The target was the Tox-REase-7 domain-containing protein of Skermanella stibiiresistens.

Target sequence: MTVSLNKRFGDAFEAAALSAIRSVVKKTRSYSHALRRITYPDARTDTFLAEVKSGAEVTLTPQIAAQLSIAKEEGLLYYLVVNMQTQVAPEVLARISSHAPSGAEGVAKGMVVRFETSSGKFFRY

Starting minibinder sequence: MSLVEQAEELIKELKKALKEGASPEKLRELIEKLEKVIEMVDNGEGEDSGVYSFKYLMLKAEAWKLIRKARRRIAQ

The predicted pose of the binder on its target:
Amino acid sequence: MTVSLNKRFGDAFEAAALSAIRSVVKKTRSYSHALRRITYPDARTDTFLAEVKSGAEVTLTPQIAAQLSIAKEEGLLYYLVVNMQTQVAPEVLARISSHAPSGAEGVAKGMVVRFETSSGKFFRY
Amino acid sequence: MSLVEQAEELIKELKKALKEGASPEKLRELIEKLEKVIEMVDNGEGEDSGVYSFKYLMLKAEAWKLIRKARRRIAQ
């Protein structure tokens, strides 16, 4: 019961965040040539990839590494969407903040944002 | 005009400039202006101070793609 309730809260957050991300293709099969790995980003458009994480802590996983690699290969911005309480490991923050698609110059083109389900708003991490 | 609205207008101008084959000098000007506005929004310098709409997140991603396209055009 308790474990099921925590899963329901996580699923509800993901659904709310993805509902707020309108007009996107969800869970699209995507391939990192550099890492030779398939992943299914939670949202994908022709301009960005997005991954939604509702846990207490986000660390650098093969999934996130592959998504950053794909975003770099395809010239897409990368968004990591977390809840208002999630702690993102400094290593993940650094990787996302320094992300730049191939042929990119200047400022890092990734961002961690918070999503608040009650307001439907995104906040600066 | 808000910073997000300024970004939206600059995106429209850059799209038009690319479609019409604008000079490298014009493209560089638009890129610089757009990058500055986006940086200001991201740093919380606008009235919303770090509160983002989904519209802005979409505009930022689109802006980045357009800037890449414009830079490739200039390099050729």

All structures and outcomes described here were computed, and binding was never measured.

The first variant, p.Ala61Ile, was predicted to weaken binding greatly. On the binder's third helix, Ala61 had rested against target Thr47, Phe48 and Leu77. Isoleucine kept Phe48 and reached Tyr79 but lost the other two, suggesting that a branched side chain was too bulky to sit as alanine had. The starting design remained the parent.

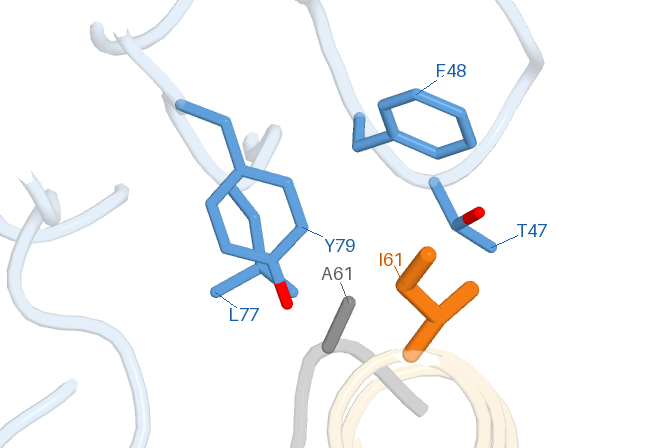
Binder p.Ala61Ile, with the old side chain in gray, the new in orange, and target Thr47, Phe48, Leu77 and Tyr79 in blue. In every panel, a dashed line is a polar contact in that particular model; only those that persist from model to model count as bonds in the text.

Further along that helix, p.Arg68Ala was predicted to be harmless but was not adopted. Arginine had touched target Gly75 and hydrogen-bonded to the Ser102 backbone, whereas alanine lay against Gly103. The hydrogen bond was apparently dispensable.

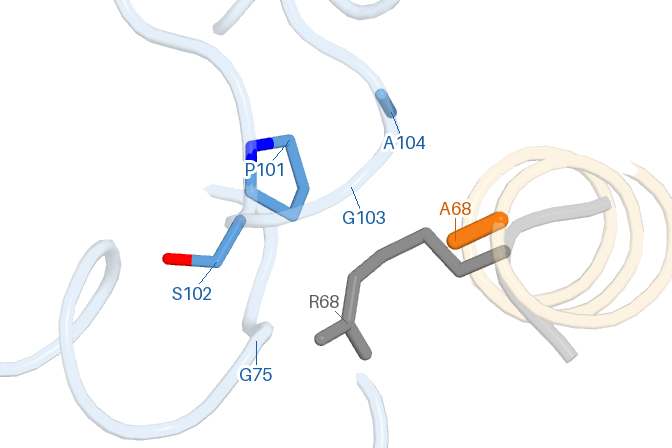
Binder p.Arg68Ala beside target Gly75, Ser102 and Gly103.

With p.Lys19Glu, predicted affinity rose, and this variant became the parent. Neither residue at this first-helix position made steady contact with the target, so the contacts did not explain the gain. The reversal of charge may have acted indirectly.

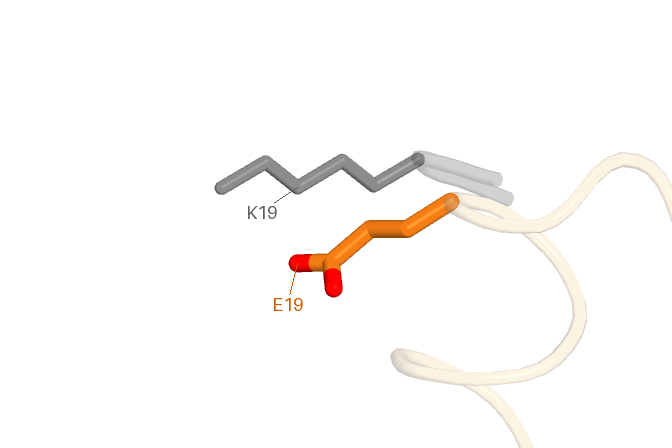
Binder p.Lys19Glu, with no target residue near enough to be drawn.

The calculation disfavored p.Glu19Lys + p.Ala61Pro + p.Ala75Arg, which was discarded. Binder positions 19 and 75 stayed clear of the target, and Pro61 retained alanine's partners. Undoing the previous gain could have accounted for the decline, although proline, lacking a backbone amide hydrogen, may also have strained the helix.

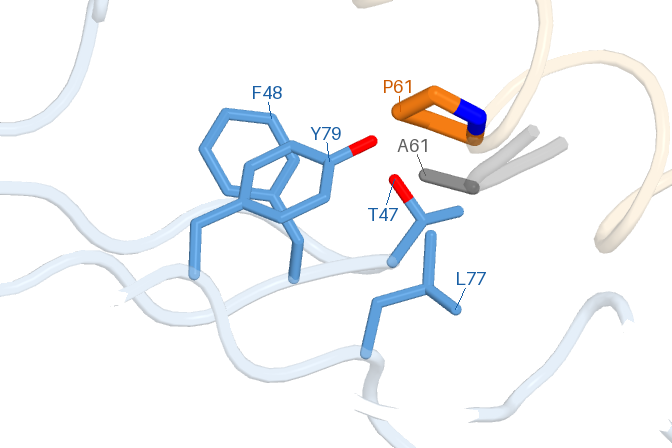
Binder p.Ala61Pro against target Thr47, Phe48, Leu77 and Tyr79.

The variant p.Ala7Val + p.Phe54Tyr + p.Trp64Asn was predicted to bind more tightly and replaced the parent. Val7 lay off the interface, and Tyr54 covered target Ala20, Ile21 and Arg22 as phenylalanine had. Where Trp64 had leaned on target Leu77 and Lys109, asparagine kept Leu77 and hydrogen-bonded to the Gly75 backbone. A small amide plausibly suited this exposed backbone, but no substitution could be credited individually.

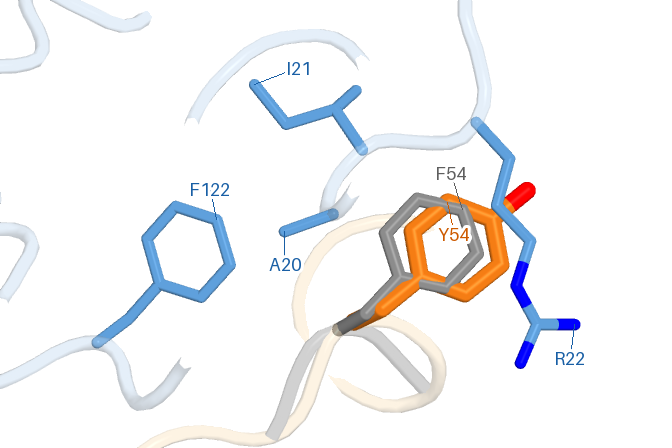
Binder p.Phe54Tyr beside target Ala20, Ile21 and Arg22.

Predicted affinity fell with p.Glu39Gln + p.Val51Gln + p.Lys60Met, and the parent was kept. The glutamines preserved the existing contacts, at target His99 and at Lys121 and Phe123, respectively. Binder Lys60 had lain across target Leu77, Tyr79 and Met111 while hydrogen-bonding to Ser98; methionine retained only Met111. The site may have needed lysine's pairing of a hydrocarbon stem with a polar tip.

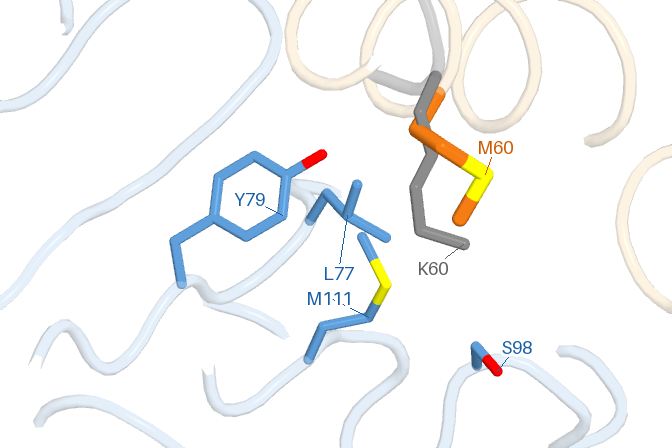
Binder p.Lys60Met among target Leu77, Tyr79, Ser98 and Met111.

Next, p.Ser49Lys + p.Tyr52Phe + p.Met58Gln was predicted to strengthen binding, and all three substitutions were carried forward. In the binder's loop, Lys49 made no steady contact, while Phe52 kept tyrosine's backbone hydrogen bond to target Phe122 and its packing on Met111, Val113, Phe123 and Arg124, adding packing on Phe122. Gln58 gave up methionine's contact with target Phe48, and binder Tyr54 gained a hydrogen bond to the target's Arg22 backbone. A better fit of the nonpolar ring was one possible explanation.

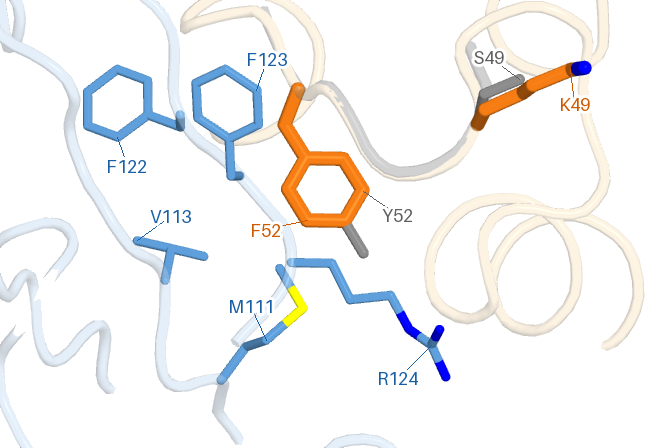
Binder p.Tyr52Phe + p.Ser49Lys near target Met111, Val113, Phe122, Phe123 and Arg124.

The combination p.Glu35Asp + p.Leu57Phe + p.Asn64Ala was predicted to be harmful and was set aside. Asp35 newly touched target Val107, but Ala64 could not reproduce asparagine's hydrogen bond. Phe57 extended beyond leucine's partners, target Tyr79 and Phe122, to Met111 and Val113, while binder Phe52 lost its packing on Phe122. The two binder rings may have competed for space.

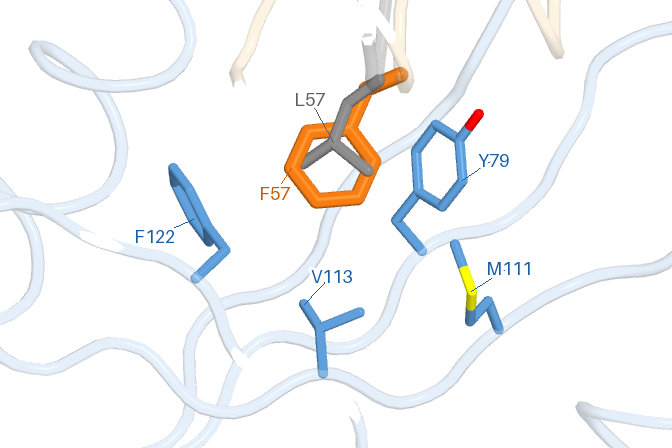
Binder p.Leu57Phe among target Tyr79, Met111, Val113 and Phe122.

Weaker binding was predicted for p.Glu35Trp + p.Glu39Thr + p.Val51Tyr, leaving the parent unchanged. Trp35, on the second helix, spread over target Gly106 to Lys109, whereas Thr39 lost target His99 and Tyr51 found no partners beyond valine's. Binder Lys60 also lost target Ser98 and Met111. The added surface apparently did not compensate for the disturbance to established contacts.

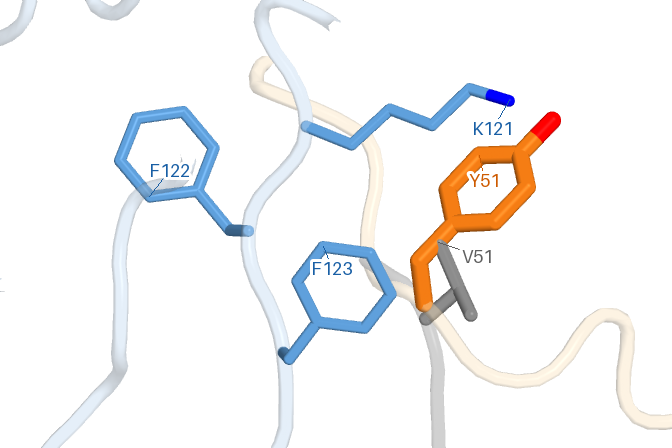
Binder p.Val51Tyr beside target Lys121, Phe122 and Phe123.

The calculation strongly disfavored p.Phe52Tyr + p.Ala61Pro + p.Asn64Trp, and it was dropped. The binder shifted on the target, Tyr52 lost packing on target Phe122, and Trp64 exchanged the hydrogen bond to target Gly75 for contact with Gly103 and Ala104. Pro61 kept alanine's partners and added Tyr79. Since Tyr52 and Trp64 had both occurred in earlier parents, the mid-helix proline was a suspect, though the reversions may have contributed.

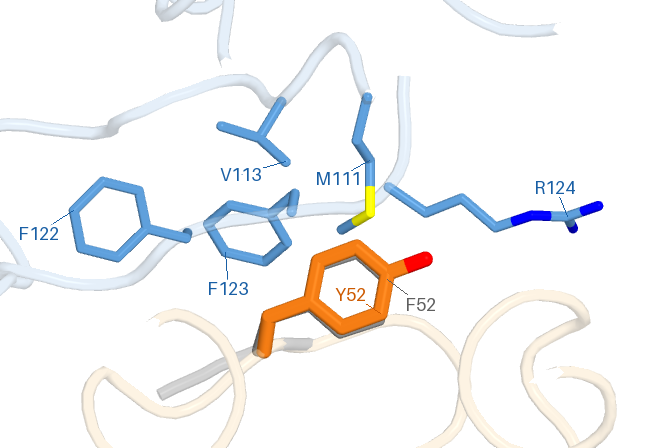
Binder p.Phe52Tyr against target Met111, Val113, Phe122, Phe123 and Arg124.

For p.Val51Phe + p.Glu62Val + p.Arg68Lys, predicted affinity fell, so the parent stood. Each new side chain kept the old partners: target Lys121 and Phe123 for Phe51, a marginal touch on Thr47 for Val62, and Gly75 for Lys68. However, the backbone hydrogen bond between binder Gly50 and target Arg124 disappeared, perhaps because the neighboring ring had disturbed the loop.

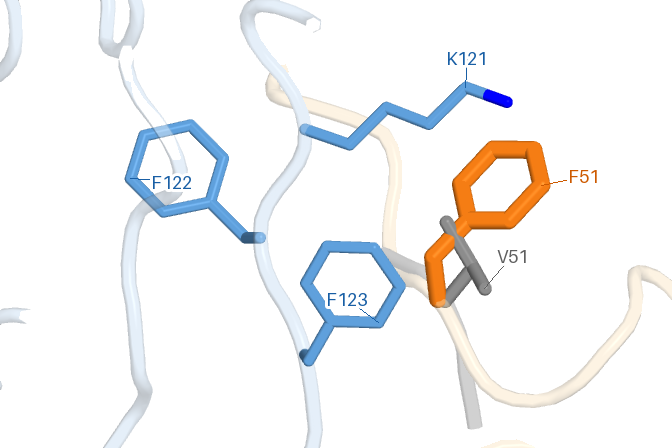
Binder p.Val51Phe beside target Lys121, Phe122 and Phe123.

The variant p.Leu57Met + p.Ala61Tyr + p.Glu62Leu was predicted to bind far more weakly and was rejected. Met57 lost target Phe122 and the backbone hydrogen bond to Tyr79, Tyr61 touched only target Thr47, and Leu62 made no steady contact. The binder moved, losing hydrogen bonds to target Arg124. As with isoleucine, bulk at position 61 may have prevented the helix from seating closely.

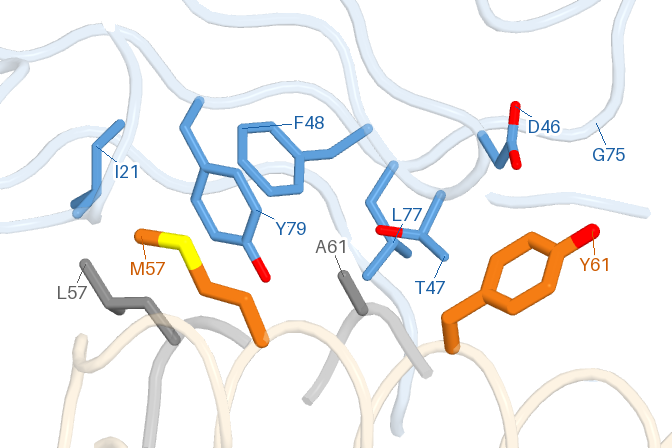
Binder p.Leu57Met + p.Ala61Tyr near target Ile21, Thr47, Phe48, Leu77 and Tyr79.

A large loss of affinity was predicted for p.Phe52Pro + p.Glu62Asp + p.Asn64Phe, which was not retained. Pro52 only grazed target Phe122, forfeiting the ring's packing and a backbone hydrogen bond for which proline had no amide hydrogen to offer. Asp62 made no steady contact. In the displaced binder, Phe64 spread over target Gly75 to Leu77, Ala104, Val107 and Ala108, seemingly a poor exchange for the loop's anchor.

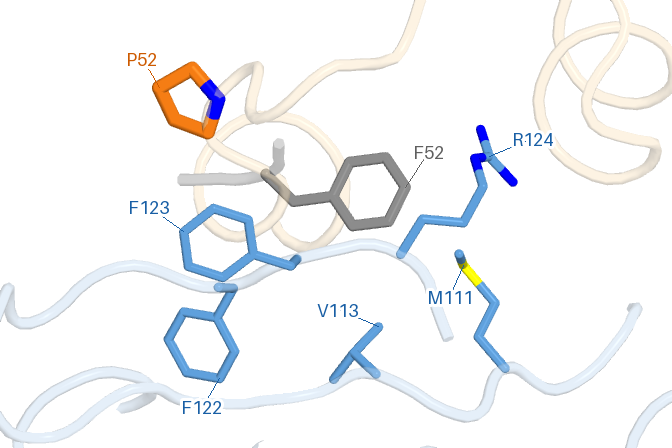
Binder p.Phe52Pro beside target Met111, Val113, Phe122, Phe123 and Arg124.

The substitutions p.Val51Ser + p.Tyr54Gln + p.Asn64Asp were together predicted to weaken binding and were abandoned. Ser51 lost target Lys121, and Gln54 lost target Phe48 and the hydrogen bond to Arg22. Asp64 traded the bond to target Gly75 for a salt bridge with Lys109. That charge pair apparently could not offset the other losses.

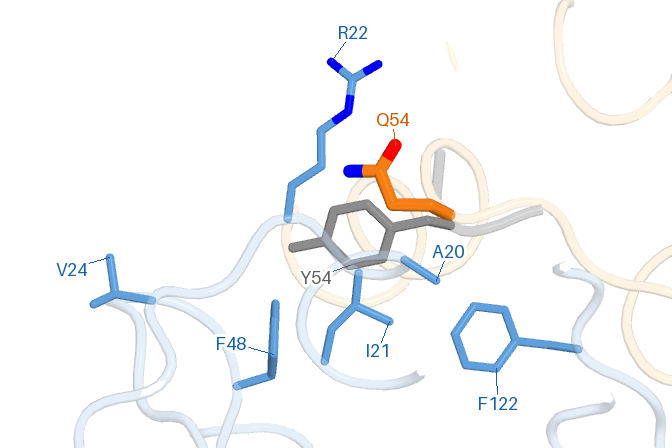
Binder p.Tyr54Gln near target Ala20, Ile21, Arg22 and Phe48.

On its own, p.Leu57Phe was predicted to be very harmful, and leucine was kept. The ring preserved the contacts with target Tyr79 and Phe122 and added Ile21 and Val113, while binder Tyr54 lost target Phe48 and its hydrogen bond to Arg22. Crowding was a plausible cause, although the contacts did not explain why the penalty exceeded that of the earlier combination containing Phe57.

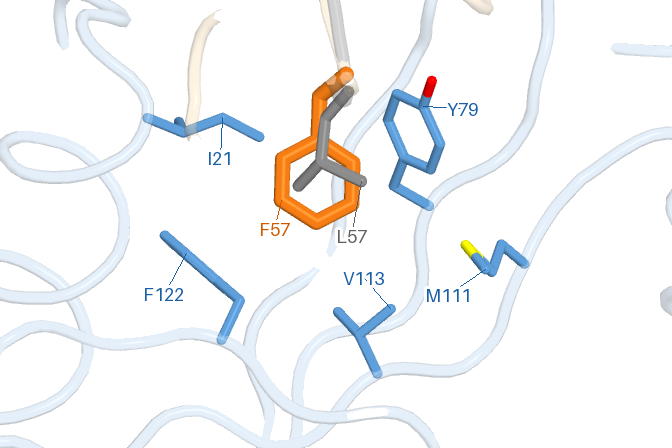
Binder p.Leu57Phe among target Ile21, Tyr79, Val113 and Phe122.

Predicted affinity fell sharply with p.Phe52Ile + p.Tyr54Met + p.Leu57Lys, and the parent was retained. The variant could not be placed reliably on the target, so its contacts were unknown. Removing both aromatic rings while putting a charge beside target Tyr79 and Phe122 presumably undermined the hydrophobic center of the interface.

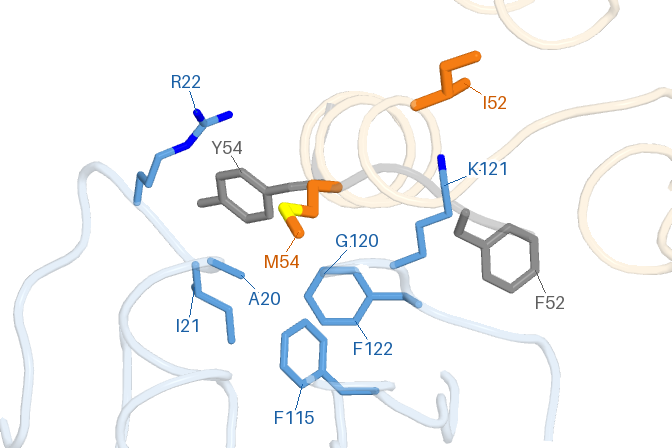
Binder p.Phe52Ile + p.Tyr54Met, laid onto the parent's pose, near target Ala20, Ile21, Arg22 and Phe122.

The loop variant p.Gly50Asp + p.Val51Thr + p.Phe52Tyr left predicted affinity essentially unchanged and was not adopted. Asp50 and Tyr52 preserved the backbone hydrogen bonds to target Arg124 and Phe122. Thr51 lost target Lys121, and Tyr52 exchanged packing on Phe122 for a hydrogen bond to Arg124. Binder Tyr54 again lost target Phe48 and its bond to Arg22, which suggested that neither contact was essential.

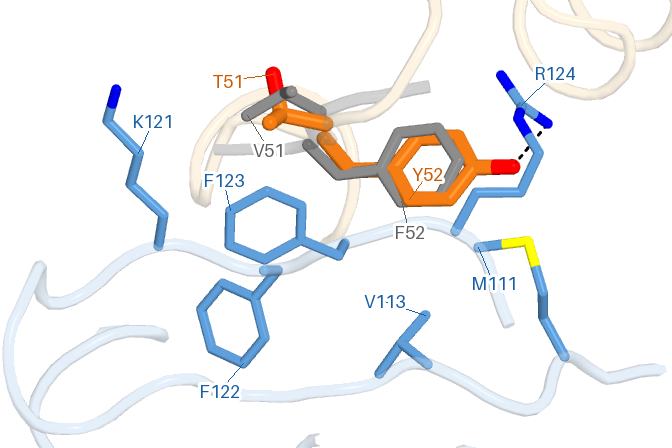
Binder p.Phe52Tyr + p.Val51Thr beside target Met111, Val113, Lys121, Phe122, Phe123 and Arg124.

The best design overall carried p.Ala7Val + p.Lys19Glu + p.Ser49Lys + p.Tyr52Phe + p.Phe54Tyr + p.Met58Gln + p.Trp64Asn. It was predicted to bind far more tightly than the starting design, with a confidently modelled interface.

Final sequence: MSLVEQVEELIKELKKALEEGASPEKLRELIEKLEKVIEMVDNGEGEDKGVFSYKYLQLKAEANKLIRKARRRIAQ

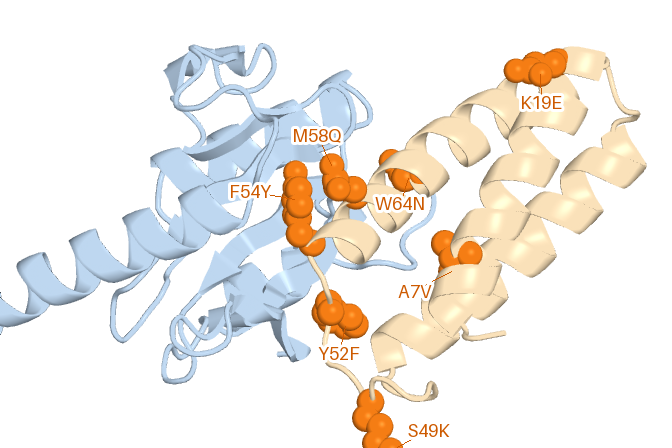
The final complex, with the target in pale blue, the binder in pale orange, and side chains differing from the start as orange spheres.

Taken together, the predictions favored a binder loop that paired its backbone with target Phe122 and Arg124 and placed phenylalanine or tyrosine at position 52, over target Met111 and Val113. On the third helix, they favored leucine at 57 against target Tyr79 and Phe122, and alanine at 61 against Thr47, Phe48 and Leu77, the two preferences supported by single substitutions. Combined variants pointed less firmly to an aromatic ring at 54 beside target Ile21 and Arg22, lysine at 60 reaching Ser98, asparagine at 64 facing the Gly75 backbone, and a compact valine or threonine at 51. Away from the interface, glutamate was favored over lysine at binder position 19, whereas arginine at 68 was dispensable. The calculation disfavored bulk at 57 or 61 and variants with proline at 52 or 61, and large rings added at the periphery did not rescue designs whose central contacts had been disturbed.